Side-chain replacements in a minibinder for a Streptomyces peptidase inhibitor

The target is a peptidase inhibitor from Streptomyces: MLSIAAVSLSIFGVNAASMGAAQAQVPTACTVGVNCPPYSCETGEACLYYNSIENGLNGIFKQHGDIADYRYSATGQALAFQISNYGGEGANQPVKNNAAAVWNRSDHRFGVFYNSSYNCSVACQSIPSLVRVNLNSSLKNNNASGYYY

The starting minibinder is: NSPENERRLRELKRLLIAVIDRVVAGGRVPSPEAQAMADRLEAAYAHVVEELSDDPEAMEELRRRLEQALRELDAEAQ

Every structure and outcome here comes from computation rather than experiment.

Q: What does Glu50Tyr, in the binder's second helix, do to the starting design?

A: It brings a large predicted loss. Glu50 forms a salt bridge with the target's Arg109, a pairing that neutral tyrosine cannot make. The variant has no reliable placement on the target, so blaming the missing charge is an inference. Glu50 stays.

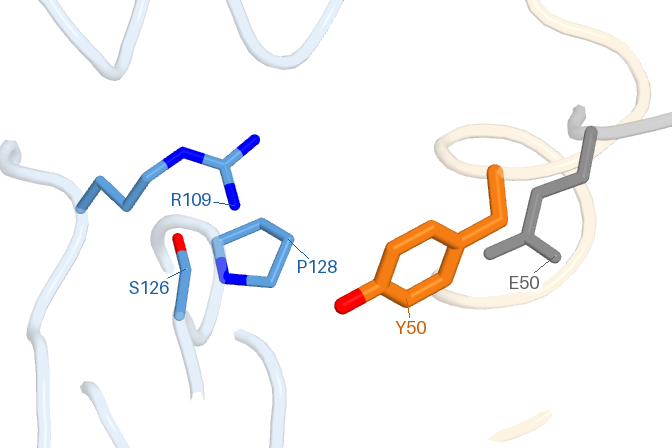
Glu50Tyr, with the old side chain in gray, the new one in orange and the target's Arg109, Ser126 and Pro128 in blue. Each close-up shows one of several predicted models, with close polar atoms joined by dashes; a bond that most other predictions lack is treated as absent in the text.

Q: How does Gln35Glu, in the same helix, fare?

A: The result is a predicted loss. Gln35 lies against the target's Arg132 and hydrogen bonds to it. Glutamate might seem a natural partner for arginine, but the modelled complex is uncertain, and the old contacts do not explain the outcome.

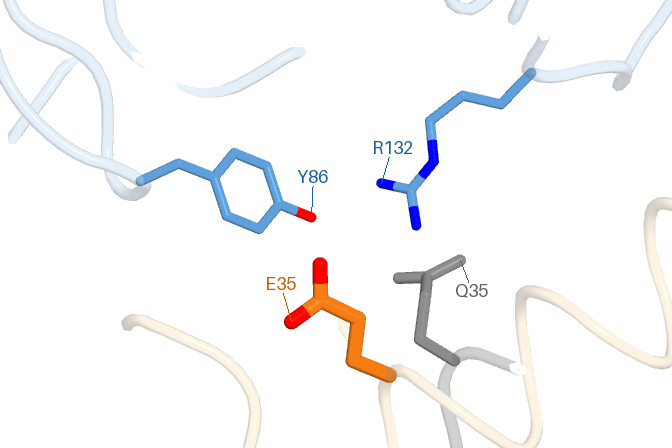
Gln35Glu beside the target's Tyr86 and Arg132.

Q: What if Ile20Trp in the first helix comes with Asp39Glu and Ala46Phe in the second?

A: Together they give a large predicted loss. Originally Ile20 touches the target's Trp103, Asp39 pairs with its Arg132, and Ala46 rests on its Pro128. All three replacements add bulk, so crowding is plausible, but the new arrangement is unclear and none can be singled out.

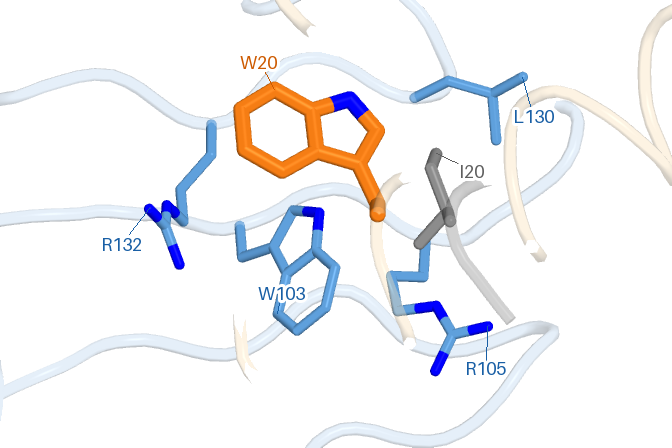
Ile20Trp among the target's Trp103, Arg105, Leu130 and Arg132.

Q: Back at binder position 35, what comes of Gln35Trp?

A: A large loss is predicted. A bulky indole replaces the amide that hydrogen bonds to the target's Arg132, and it may fit this polar spot poorly. There is no dependable structure to check that against.

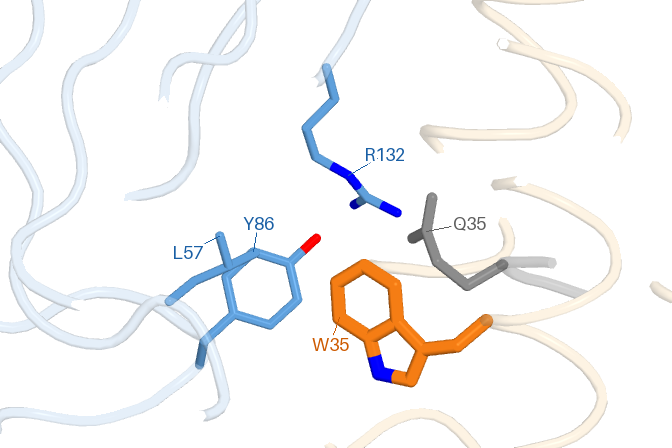
Gln35Trp with the target's Leu57, Tyr86 and Arg132.

Q: How does the first helix respond to Lys13Arg?

A: With a predicted loss. Lys13 makes a salt bridge to the target's Asp107. Arginine keeps the positive charge, so its longer reach or broader tip may be responsible, though its contacts cannot be assigned. The starting sequence is still the best design so far.

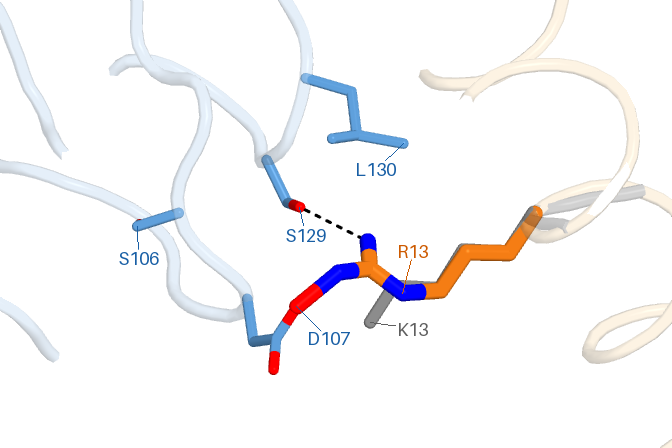
Lys13Arg near the target's Ser106, Asp107, Ser129 and Leu130.

Q: What happens with Ile20Gln on its own?

A: This step yields a large predicted gain. Isoleucine offers only nonpolar contact with the target's Trp103. Glutamine keeps that contact, lies against the target's Arg105, and hydrogen bonds to both Arg105 and the backbone of Leu130. An amide can donate and accept hydrogen bonds, which probably suits a site where polar groups flank an aromatic ring.

The binder also shifts on the target. Its Gln35 gains a hydrogen bond to the target's Tyr86, its Glu42 gains one to Trp103, and its Tyr45 meets Leu130, so the benefit may be spread across the interface. Gln20 is carried forward in the best design so far.

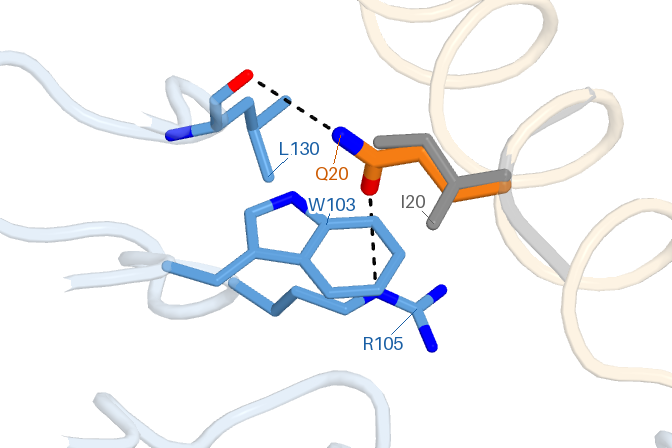
Ile20Gln with the target's Trp103, Arg105 and Leu130, the old binder superimposed on the new pose.

Q: With Gln20 in place, what does Leu16Phe do one helical turn away?

A: It causes a large predicted loss. Either side chain touches the target's Leu130, but other contacts change. The binder's Glu42 loses its hydrogen bond to the target's Trp103 and its contact with Leu130, and the binder's Gln35 no longer lies against Arg132. A new backbone hydrogen bond from the binder's Arg28 to the target's Asn85 apparently cannot compensate. The larger ring may alter how the helices sit.

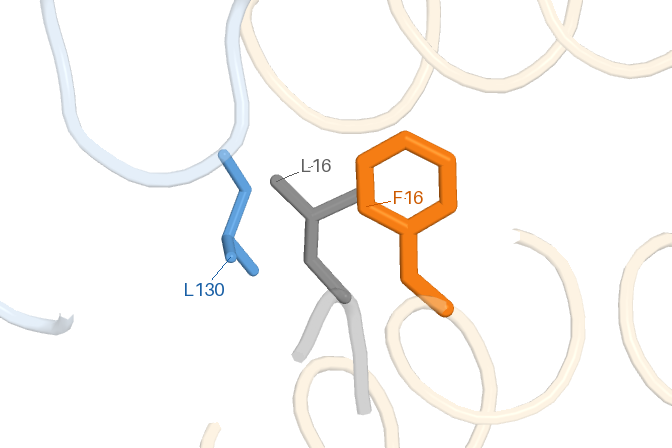
Leu16Phe next to the target's Leu130.

Q: Suppose the replacement is Gln20Tyr?

A: The predicted loss is large, and the binder's position becomes uncertain. Tyrosine can hydrogen bond, but its hydroxyl sits at the far end of a rigid ring. It probably cannot reach the target's Arg105 and Leu130 backbone the way the compact amide does.

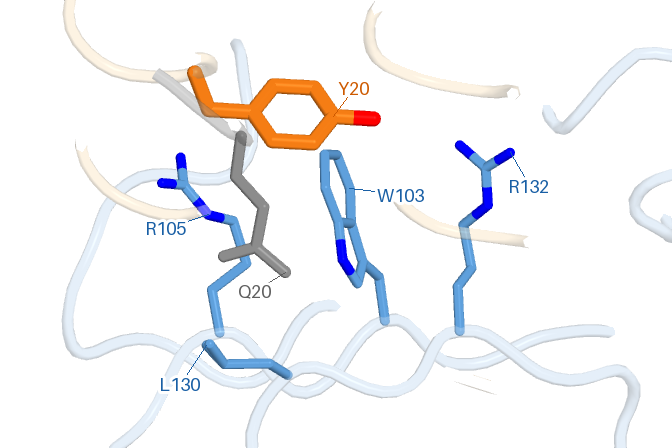
Gln20Tyr amid the target's Trp103, Arg105, Leu130 and Arg132.

Q: And Asp21Ala, next door in the first helix?

A: Here too there is a large predicted loss. Asp21 forms a salt bridge with the target's Arg105, the same arginine that Gln20 engages. Alanine removes the carboxylate, which suggests that this charge pair matters, although the variant gives no trustworthy complex.

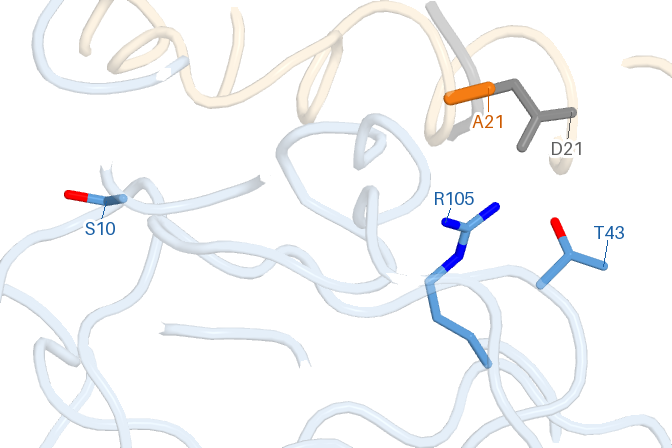
Asp21Ala with the target's Ser10, Thr43 and Arg105.

Q: What follows from Ala43Phe, in the second helix?

A: A predicted gain. Alanine makes no consistent contact with the target, whereas phenylalanine reaches Val131 and Val133 on one of its strands. Covering these nonpolar side chains with a ring is the likely benefit. The binder's Val24 also picks up contact with the target's Ser40, and the binder's Glu42 with Trp103. The best design so far now carries Gln20 and Phe43.

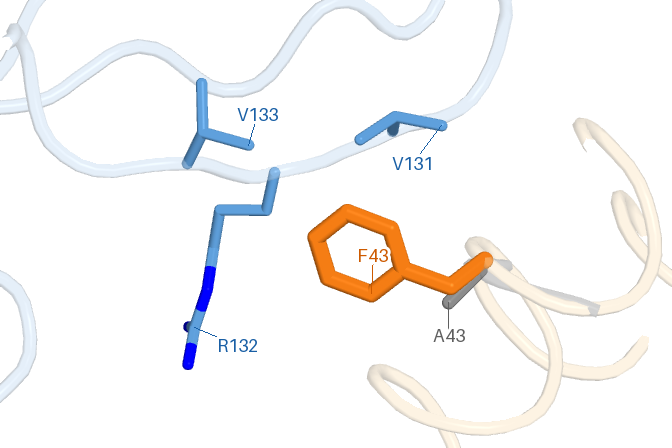
Ala43Phe alongside the target's Val131, Arg132 and Val133.

Q: How do Gln20Tyr, Val24Asn and Asp39Tyr behave together?

A: They produce a large predicted loss. The step gives up the Gln20 amide, the nonpolar Val24 against the target's Ser40 and Trp103, and the charge that pairs Asp39 with the target's Arg132. The new contacts are unresolved. Since Gln20Tyr is already costly alone, this says little about the other two.

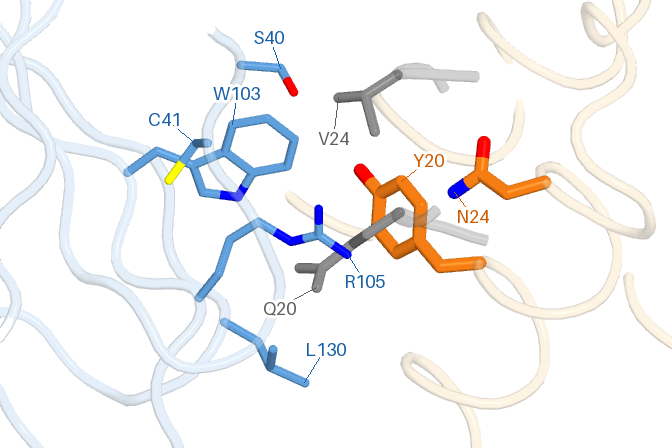
Gln20Tyr and Val24Asn with the target's Ser40, Cys41, Trp103, Arg105 and Leu130.

Q: What does Gln35Glu do now that Gln20 and Phe43 are present?

A: The prediction is essentially unchanged. Gln35 hydrogen bonds to the target's Tyr86 and Arg132. Glutamate keeps the bond to Tyr86, rests against that residue, and holds Arg132 through a salt bridge, apparently an even trade. Gln35 is retained. The same replacement gives a predicted loss in the starting design, so its effect depends on the rest of the binder.

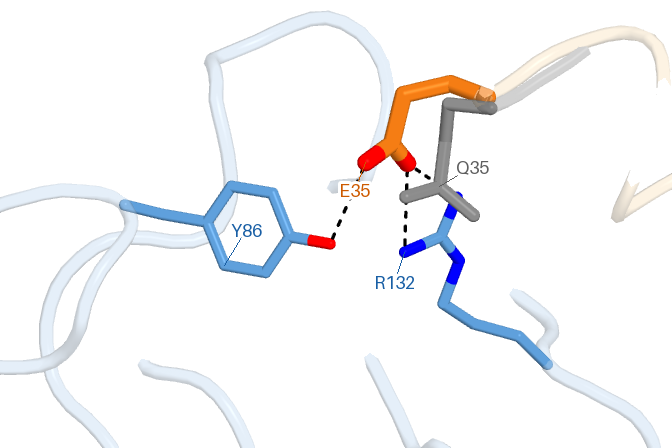
Gln35Glu shown with the target's Tyr86 and Arg132.

Q: What is the effect of shortening a second-helix side chain with Glu42Asp?

A: A loss is predicted. The binder's Glu42 touches the target's Trp103, Leu130 and Val131, and hydrogen bonds to Trp103 and the Arg132 backbone. Aspartate keeps only Val131 and the backbone bond, presumably for lack of reach. The binder's Gln20 and Gln35 also stop nestling against the target's Arg105 and Arg132, respectively.

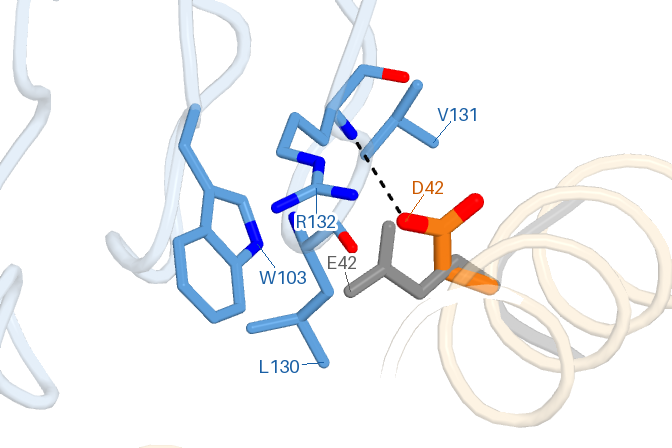
The binder's Glu42Asp near the target's Trp103, Leu130, Val131 and Arg132.

Q: Where does the combination of Ile17Lys, Gln20Ile and Gln35Glu lead?

A: To a large predicted loss, with no well-defined complex. Ile17, in the first helix, touches the target's Thr43 and Leu130, and lysine puts a charge there. Returning to Ile20 removes the amide's hydrogen bonds. Earlier steps make that reversal a likely contributor, but the share of Lys17 is unknown.

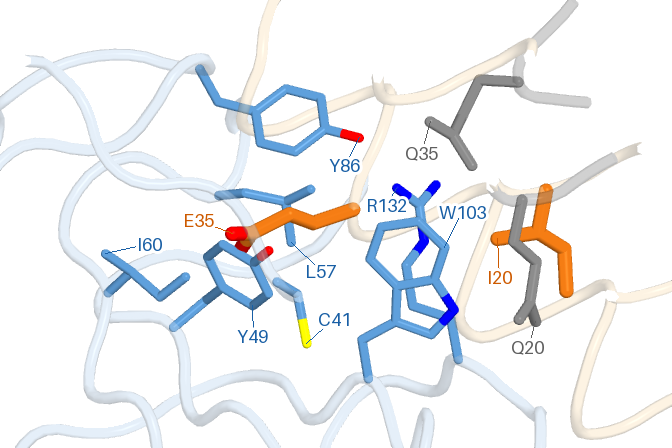
Gln35Glu and Gln20Ile, overlaid on the earlier design's pose, with target residues including Cys41, Tyr86, Trp103 and Arg132.

Q: What about Glu42Met in the binder?

A: This gives a large predicted loss. Methionine touches the target's Leu130, Val131 and Arg132 but makes neither of glutamate's hydrogen bonds. The binder's Gln20 no longer lies against the target's Arg105, its Gln35 loses the hydrogen bond to Arg132, and its Phe43 leaves Val131. The binder's Ile17 does gain a backbone hydrogen bond to Arg105, evidently too little to offset the rest.

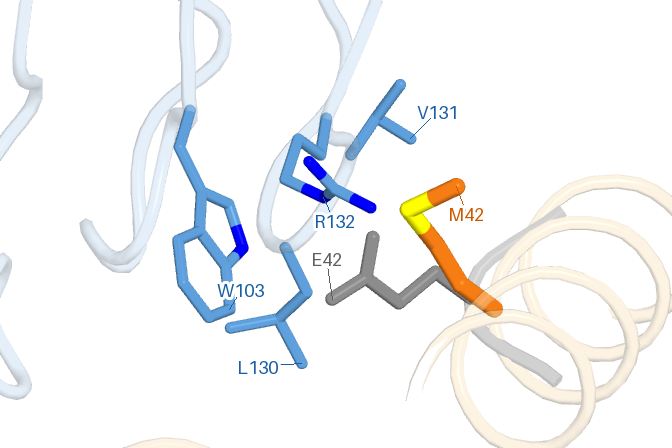
The binder's Glu42Met with the target's Trp103, Leu130, Val131 and Arg132.

Q: What comes of Ile17Leu and Gln20Met, joined by Val29Ile in the loop between the binder's first two helices?

A: The three bring a large predicted loss, and where the binder sits is in doubt. Beforehand, Ile17 rests on the target's Thr43 and Leu130, while Val29 only grazes the target's Asn85 and Tyr86. Both positions stay nonpolar. Methionine is about as long as glutamine but lacks the amide that bonds to the target's Arg105 and Leu130 backbone. That makes Gln20Met a plausible cause, though this step cannot separate the three.

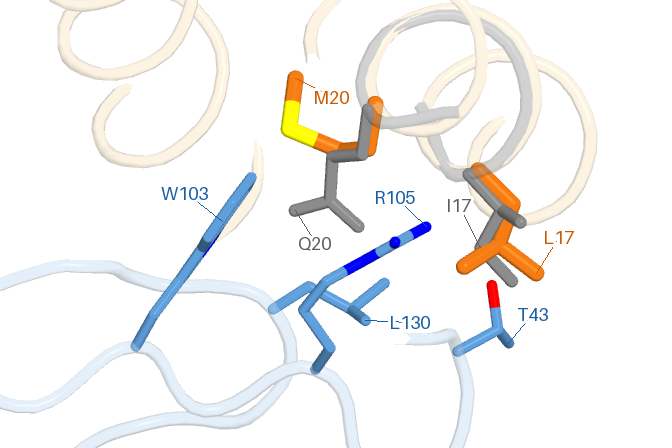
Gln20Met and Ile17Leu, overlaid on the earlier design's pose, with the target's Thr43, Trp103, Arg105 and Leu130.

Q: Back at binder position 42, how does Glu42Leu fare?

A: Again the predicted loss is large. Leucine contacts the target's Leu130 and Val131 without hydrogen bonding, and the binder's Gln20, Gln35 and Phe43 lose the same contacts as with Glu42Met. The Ile17 backbone bond reappears, and the binder's Lys13 reaches Leu130. A sizeable nonpolar group here seems to unsettle its neighbors.

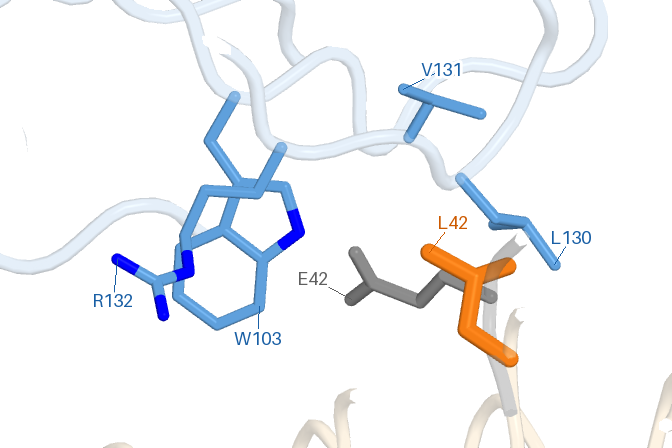
The binder's Glu42Leu beside the target's Trp103, Leu130, Val131 and Arg132.

Q: What happens when the binder takes Val24Lys, Gln35Glu and Glu42Ala together?

A: The step gives a predicted gain. Lys24, in the first helix, keeps valine's contacts with the target's Ser40 and Trp103. It adds hydrogen bonds to Ser40 and the Cys41 backbone, and a salt bridge to the target's own Glu42. A long, positive side chain seems to suit this loop, despite the like charge of the target's Arg105 nearby.

The binder's Glu35 again meets the target's Tyr86 and pairs with Arg132, against which the binder's Asp39 now also rests. Ala42 gives up both of glutamate's hydrogen bonds and touches only the target's Val131, and Gln20 no longer lies against Arg105. Yet Phe43 keeps the Val131 contact that it loses beside methionine or leucine, perhaps because alanine is small. Gln35Glu alone changes little in this background and the other two are never tried singly, so the gain belongs to the set. All three are carried forward.

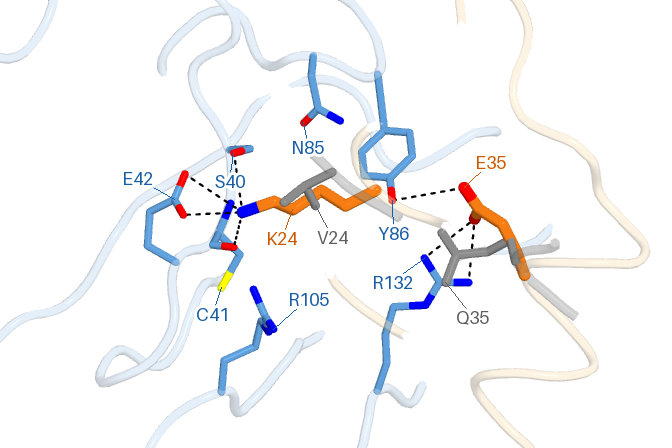
Val24Lys and Gln35Glu with the target's Ser40, Cys41, Glu42, Asn85, Tyr86, Arg105 and Arg132.

The best design overall carries Ile20Gln, Val24Lys, Gln35Glu, Glu42Ala and Ala43Phe. It shows a large predicted gain over the start, and its interface is modelled with confidence.

Its sequence is: NSPENERRLRELKRLLIAVQDRVKAGGRVPSPEAEAMADRLAFAYAHVVEELSDDPEAMEELRRRLEQALRELDAEAQ

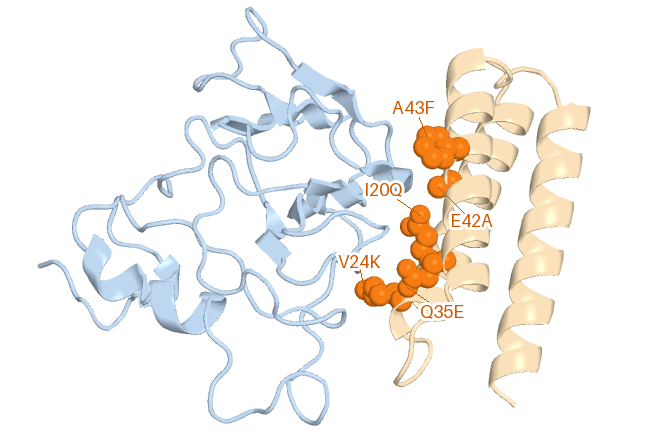
The whole final complex, with the target in pale blue, the binder in pale orange and the side chains that differ from the start as orange spheres.

On the binder's first helix, the predictions favor glutamine at position 20, where it lies on the target's Trp103 and hydrogen bonds to Arg105 and the Leu130 backbone. Around it they favor aliphatic Leu16 and Ile17 on the target's Leu130, Lys13 paired with its Asp107, and Asp21 paired with its Arg105. On the second helix, they favor an aromatic ring at 43 over the target's Val131 and Val133, and retain acids at 39 and 50 facing its Arg132 and Arg109. Once Gln20 and Phe43 are present, binder position 35 accepts glutamine or glutamate. Lysine at 24 and alanine at 42 are supported only as a set with Glu35.

The predictions disfavor aromatic replacements at binder positions 16, 20, 35 and 50, arginine at 13, and removal of the charge at 21. They also count against nonpolar side chains at 20, and against aspartate, methionine or leucine at 42.